# Side-chain swaps in a minibinder against a bacterial divergent 4Fe-4S mono-cluster domain-containing protein

Target sequence: MKKAYEGKDVTVYFDSEVCIHSGHCVKSLPSVFDVKKRPWIEADGAEAEEVMRVIDGCPSGALSYERREANGTETSGT

Starting binder sequence: SEELRAVAEELIREVRRNEHKLSPRLRYLARRLERLKENIRSEEDEDELIGLMMIIMNQIDDEIRRAEAAAG

Structure prediction before any mutation:
Amino acid sequence: MKKAYEGKDVTVYFDSEVCIHSGHCVKSLPSVFDVKKRPWIEADGAEAEEVMRVIDGCPSGALSYERREANGTETSGT
Amino acid sequence: SEELRAVAEELIREVRRNEHKLSPRLRYLARRLERLKENIRSEEDEDELIGLMMIIMNQIDDEIRRAEAAAG
């Protein structure tokens, strides 16, 4: 099941059905990803660009994001 | 790593308090978490521990909520 953690500039998604071997990539952003807290993802814990950069570096596919654009609600162009 | 072990213990206690409400998969992952927290020897072990906690944390509240709604 994919769960959304909404922030002001970015929404972070985590899919617990995806096989994940390691949490090493999220250790670089403890202000966003903190297993000591509930909810364990705080999407506003760092700049949106930093959140996106860390997620892009995670190879597992369990994490994804959707950036909130100032001009609309969709982040994908085609 | 002592702080990380303590967090894992707290999550395991929450799983035990709600065990009858949880899926077999989540209960299995919690047992794996318990075994791993006792044998952390490397940064790779810590990374695996964090991964298990992420999965459990993502699901546990939703499973409890569903079980409580079904009991009504």

All structures and binding effects described here were computed, and none was measured.

## V7E + M54Y + N58T

Binder Val7 packed against target Lys36, Met54 against target Phe14, Val26 and Trp40, and Asn58 hydrogen-bonded to target Tyr5 and Ser16. The prediction for this variant was much weaker binding than the start. No reliable pose emerged. Tyrosine may have crowded the hydrophobic patch, though no swap was isolated.

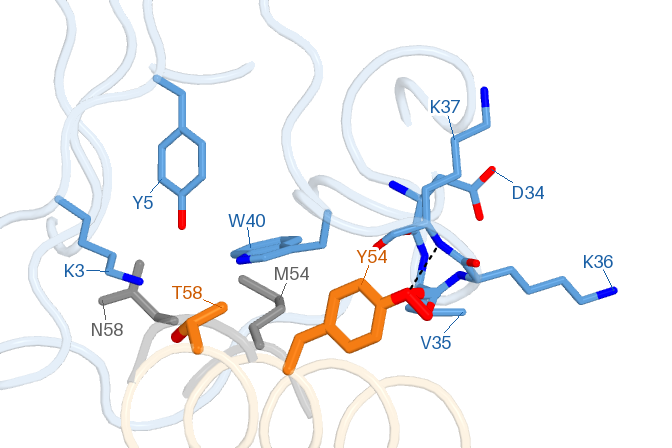
M54Y and N58T near target Lys3, Tyr5 and Trp40, with old side chains gray, new ones orange and target residues blue. Here and below, any dashes link polar atoms that lie close in one sampled model; the text follows the consensus of the predictions, so the two can differ.

## E3A + M57N + N58T

Binder Glu3 formed a salt bridge with target Lys36, Met57 lay against target Val35, Arg38 and Trp40, and Asn58 bonded to target Tyr5 and Ser16. The variant was predicted to bind better and became the best design so far.

Ala3 made no lasting contact, but Asn57 hydrogen-bonded to the target backbone at Val35 and Lys37, and Thr58 to target Lys3 and Trp40. These bonds plausibly outweighed the lost salt bridge. N58T was evidently tolerable in this company.

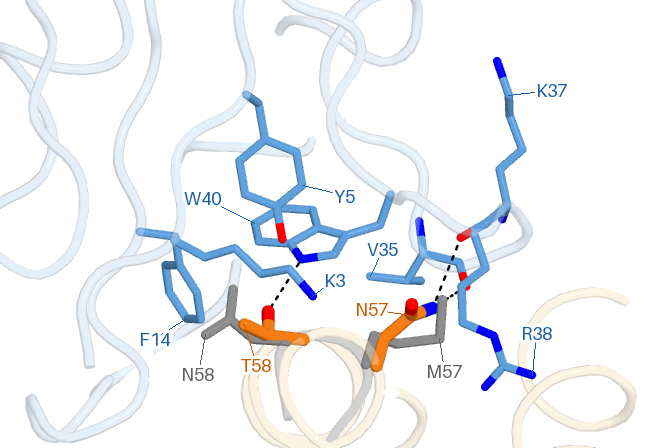
N58T and M57N near target Lys3, Val35, Lys37 and Trp40.

## V7S + L11M + D62A

Binder Val7 rested on target Lys36, Leu11 grazed target Arg38, and Asp62 paired with target Lys3. Modelling indicated a far looser binder than the best design so far, with no dependable pose. Losing nonpolar packing at position 7 or the charge at 62 could have contributed.

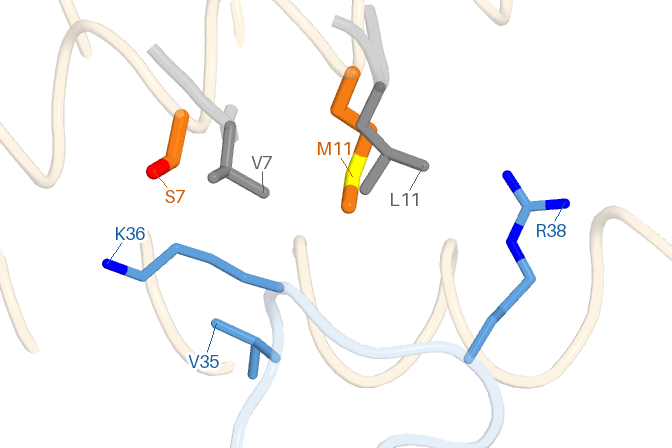
V7S and L11M near target Val35, Lys36 and Arg38.

## L49M + I55V + Q59N

Binder Leu49 had no stable target contact, Ile55 packed against target Phe14, and Gln59 hydrogen-bonded to target Ser16. The variant was expected to bind more tightly, and all three swaps were kept.

Met49 stayed off the target, Val55 touched it only lightly, and Asn59 preserved the Ser16 bond. Binder Ile50 gained packing on target Val35, while Asp47 and Asp61 lost some packing. The shorter side chains may have let the third helix settle differently.

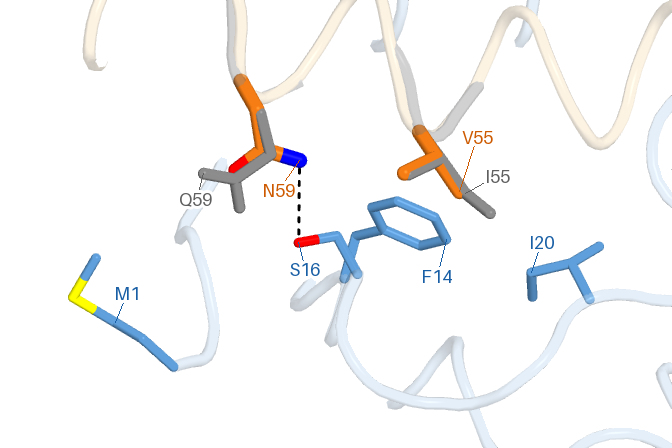
I55V and Q59N near target Phe14, Ser16 and Ile20.

## D47Q + E48L + D62I

Binder Asp47 hydrogen-bonded to target Gly23 and His24 and paired with Lys27. Binder Glu48 brushed target His21, and Asp62 paired with target Lys3. Predicted binding fell sharply, and the complex could not be placed reliably. Removing acids that faced target lysines was a likely cause.

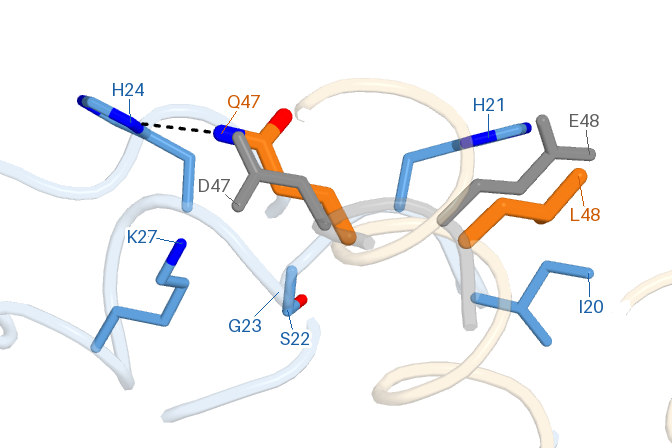
D47Q and E48L near target His21, Gly23, His24 and Lys27.

## L11I + R25S + N59T

Binder Leu11 skimmed target Arg38, Arg25 engaged the target's Ser16 backbone and Glu17, and Asn59 bonded to target Ser16. The variant was predicted to be much less able to bind.

Ile11 and Ser25 held no contact, Thr59 lost the Ser16 bond, and Thr58 lost its bond to target Lys3. Serine was probably too short to replace arginine, and it offered Glu17 no opposite charge.

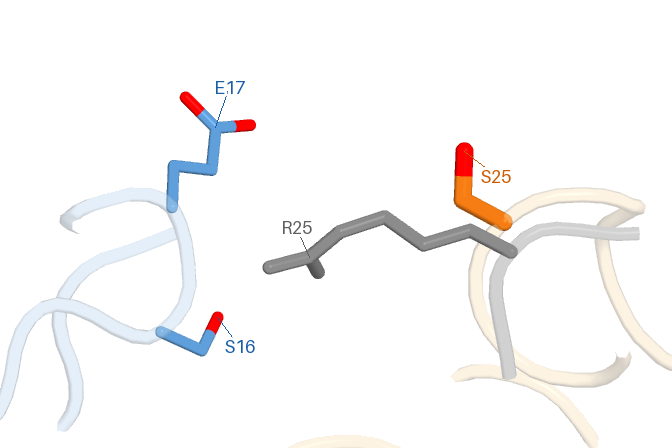
R25S near target Ser16 and Glu17.

## A3G + L4K + D61Y

Binder Ala3 and Leu4 lightly touched target Lys36, Leu4 also reached target Val35, and Asp61 formed a salt bridge with target Arg38. The computed result was a far looser binder without a trustworthy pose. Removing an acid and adding a lysine probably suited this basic loop poorly.

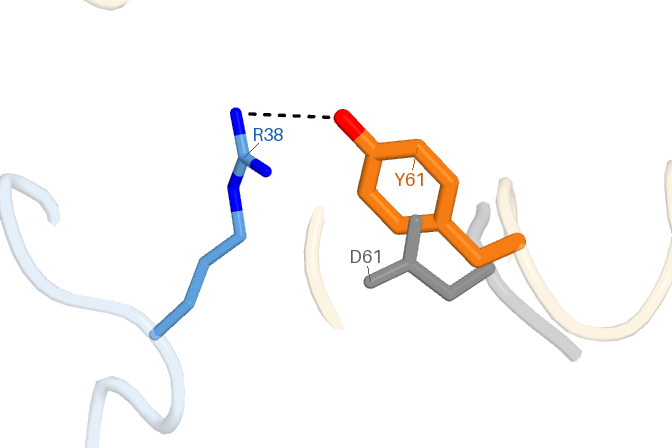
D61Y near target Arg38.

## L4T + R25Y + D61W

Binder Leu4 grazed target Val35 and Lys36, Arg25 held target Ser16 and Glu17, and Asp61 paired with target Arg38. Binding was expected to be much weaker, and no clear pose formed. The aromatic rings presumably could not make up for the lost charge pairs.

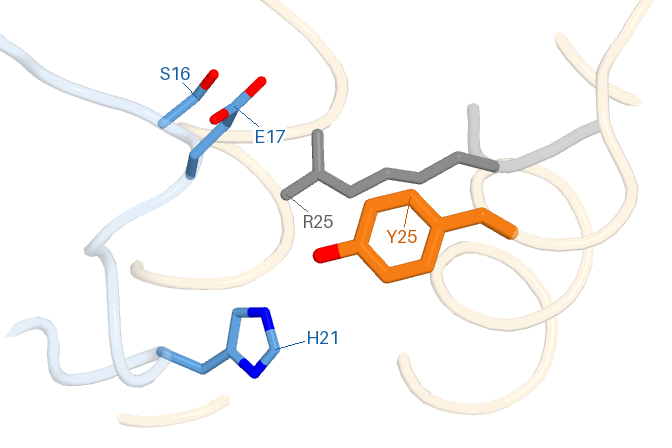
R25Y near target Ser16, Glu17 and His21.

## E14W + N57D + D61Y

Binder Glu14 and Asp61 both paired with target Arg38, while Asn57 bonded to the target backbone at Val35 and Lys37. The prediction was far worse binding, with the pose left uncertain. Arg38 lost its acidic partners, and Asp57, lacking asparagine's hydrogen-bond donor, may have fitted the backbone poorly.

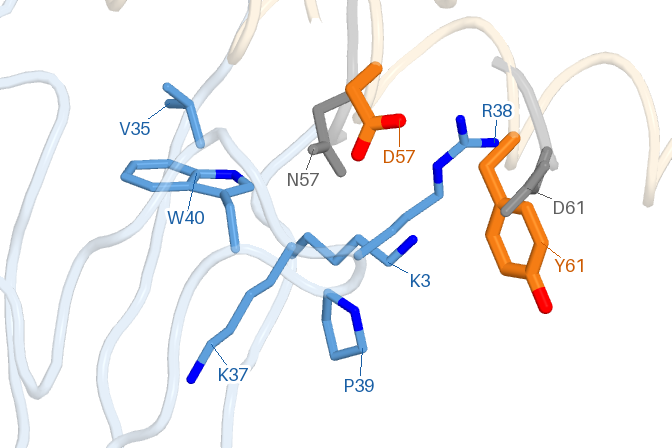
N57D and D61Y near target Val35, Lys37 and Arg38, with the variant laid onto the earlier design's pose.

## E2R + H20R + E46I

Binder Glu2, His20 and Glu46 had no persistent contact with the target. The variant was predicted to bind better and became the best design so far. The new residues also stayed clear of the target, so contacts did not explain the gain.

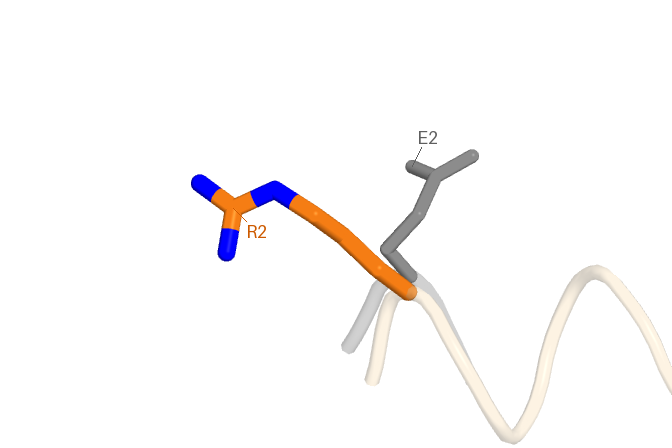
E2R, with no target residue close enough to be drawn.

## A6R + V7A + G72Q

Binder Val7 packed against target Lys36, while Ala6 and Gly72 made no regular contact. Modelling gave a tighter binder, and these swaps were carried forward.

Ala7 still met Lys36, and Arg6 and Gln72 stayed off the target. Binder Met54 gained packing on target Val26 and a backbone hydrogen bond to Trp40, while binder Asn57 traded its bond to target Lys37 for one to Arg38. A smaller nonpolar residue at position 7 may have allowed closer seating.

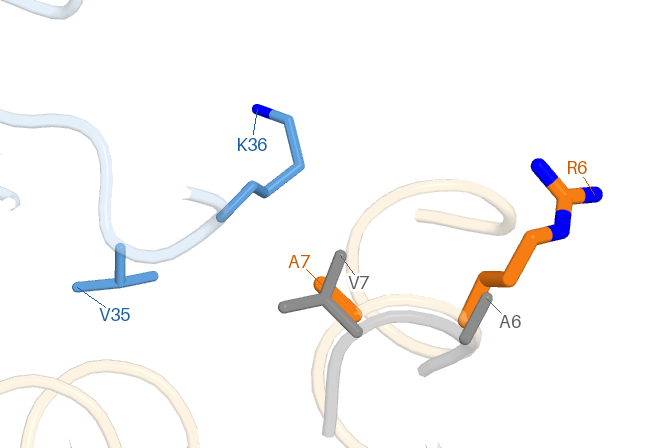
V7A and A6R near target Val35 and Lys36.

## E14V + E43L + G51A

Binder Glu14 paired with target Arg38, Glu43 paired with target Lys27, and Gly51 lay just against target Ile20 and Gly23. The variant was expected to bind much more weakly.

Both salt bridges disappeared, as did binder Asp47's hydrogen bonds to target Gly23 and His24 and Asn57's to Arg38. Besides the lost charges, Ala51's methyl group may have nudged the helix away.

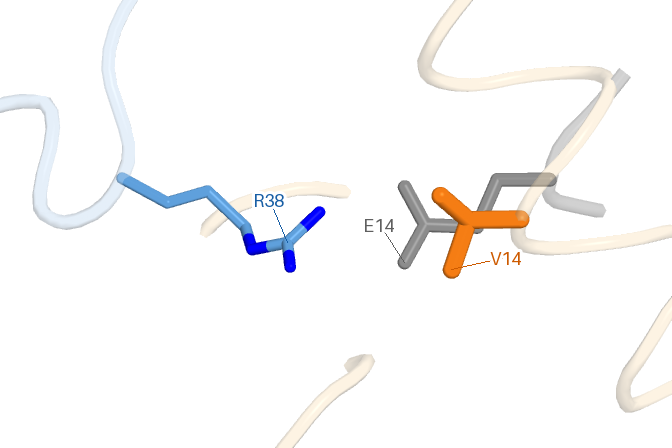
E14V near target Arg38.

## L4Q + R25P + D62N

Binder Leu4 brushed target Val35 and Lys36, Arg25 bound target Ser16 and Glu17, and Asp62 paired with target Lys3. Computed binding dropped steeply, leaving no credible pose. Both charge pairs were removed, and proline may also have disturbed the second helix.

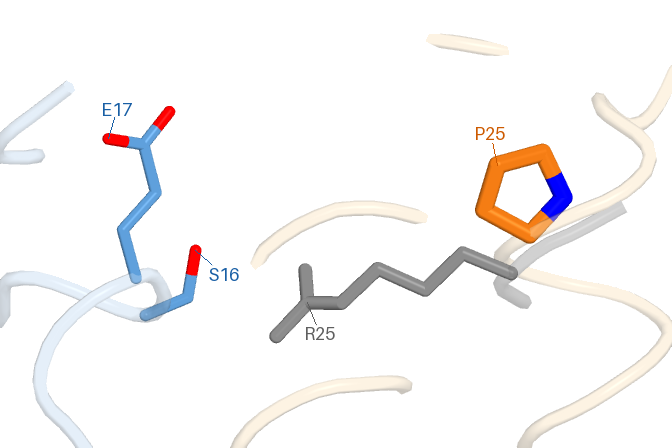
R25P near target Ser16 and Glu17.

## E48D + G51M + M54P

Binder Glu48 skimmed target His21, and Gly51 skimmed target Ile20 and Gly23. Binder Met54 covered target Phe14, Val26, Val35 and Trp40. The variant was predicted to bind far less well.

Asp48 lost contact, Met51 packed on Ile20, and Pro54 kept much of the packing but lost Val26 and the backbone bond to Trp40. Binder Asp47 let go of target Gly23 and His24. Bulk at 51 or a proline kink could have displaced the helix.

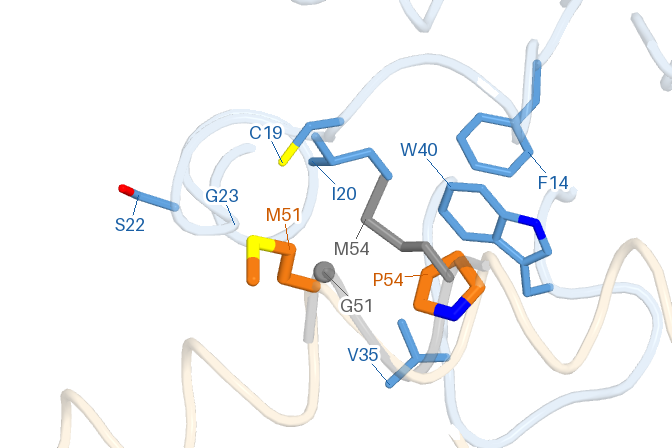
M54P and G51M near target Phe14, Ile20, Val35 and Trp40.

## G51M + N59D + I60Q

Binder Gly51 sat lightly on target Ile20 and Gly23, Asn59 bonded to target Ser16, and Ile60 packed against target Arg38. Modelling pointed to a much looser binder.

Asp59 kept the Ser16 bond, but Met51 only grazed target Ser22, and Gln60 only grazed Arg38. Binder Arg25 lost its salt bridge, and Asp47 again lost its hydrogen bonds, suggesting that a side chain at 51 held the helix off the target.

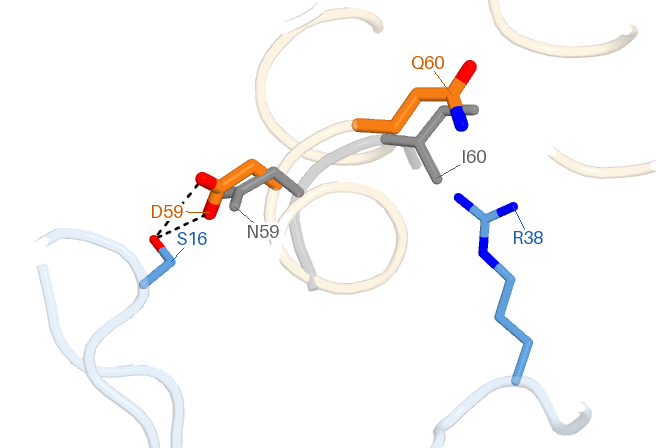
N59D and I60Q near target Ser16 and Arg38.

## G51W + M54Y + V55L

Binder Gly51 bordered target Ile20 and Gly23, Met54 filled the patch around target Phe14 and Trp40, and Val55 brushed target Phe14, Ser16 and Ile20. Far weaker binding was expected, and no convincing pose was found. Enlarging all three residues probably overfilled the interface.

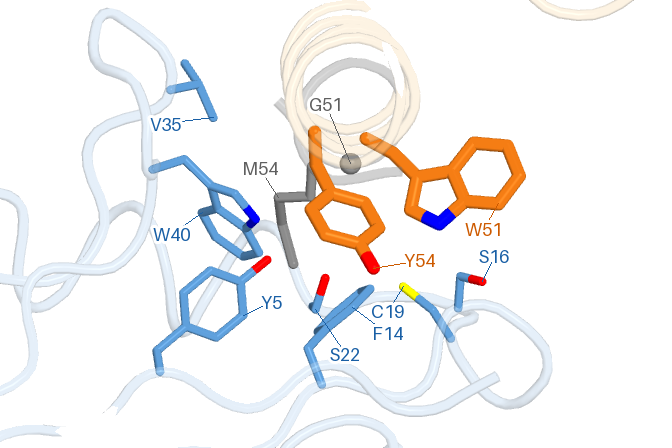
M54Y and G51W near target Phe14, Ser22, Val35 and Trp40.

## The final design

The best design overall came from A6R + V7A + G72Q, on top of E3A + M57N + N58T, L49M + I55V + Q59N and E2R + H20R + E46I. It was predicted to bind far better than the start, with a confidently modelled interface.

Final binder sequence: SRALRRAAEELIREVRRNERKLSPRLRYLARRLERLKENIRSEEDIDEMIGLMMVINTNIDDEIRRAEAAAQ

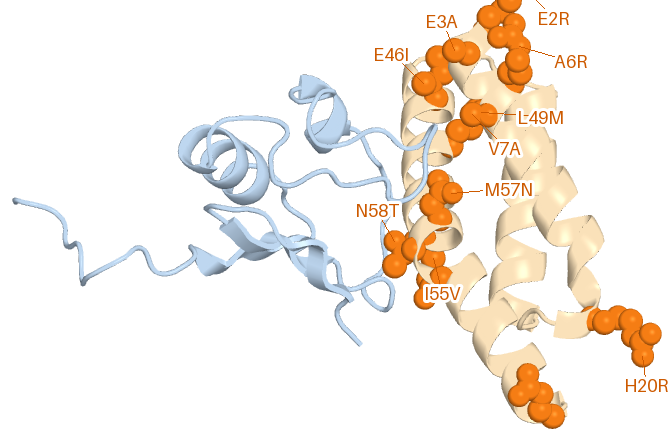
The whole final complex, with the target pale blue, the binder pale orange and side chains that differ from the start as orange spheres.

## What this target wants from a binder

Swaps always came in groups, so preferences at single positions remained inferences. The predictions favored an interface carried by the binder's third helix, with flexible, hydrophobic Met54 on target Phe14, Val26, Val35 and Trp40, supported by binder Ile50 and Met53. Nearby, they favored compact polar residues: Asn57 for the target's Val35 backbone and Arg38, Thr58 for Lys3 and Trp40, and Asn59 for Ser16. Small residues suited binder positions 51 (glycine), 55 (valine) and 7 (alanine).

Around this core, the predictions favored complementary charges: binder Glu43 and Asp47 for target Lys27, Glu14 and Asp61 for Arg38, Asp62 for Lys3, and Arg25 for Glu17. They disfavored variants that removed these pairs, although binder Glu3's salt bridge was dispensable. They also disfavored variants with a side chain at binder position 51, tyrosine or proline at 54, aspartate at 57 or 59, or polar residues at 4 or 7.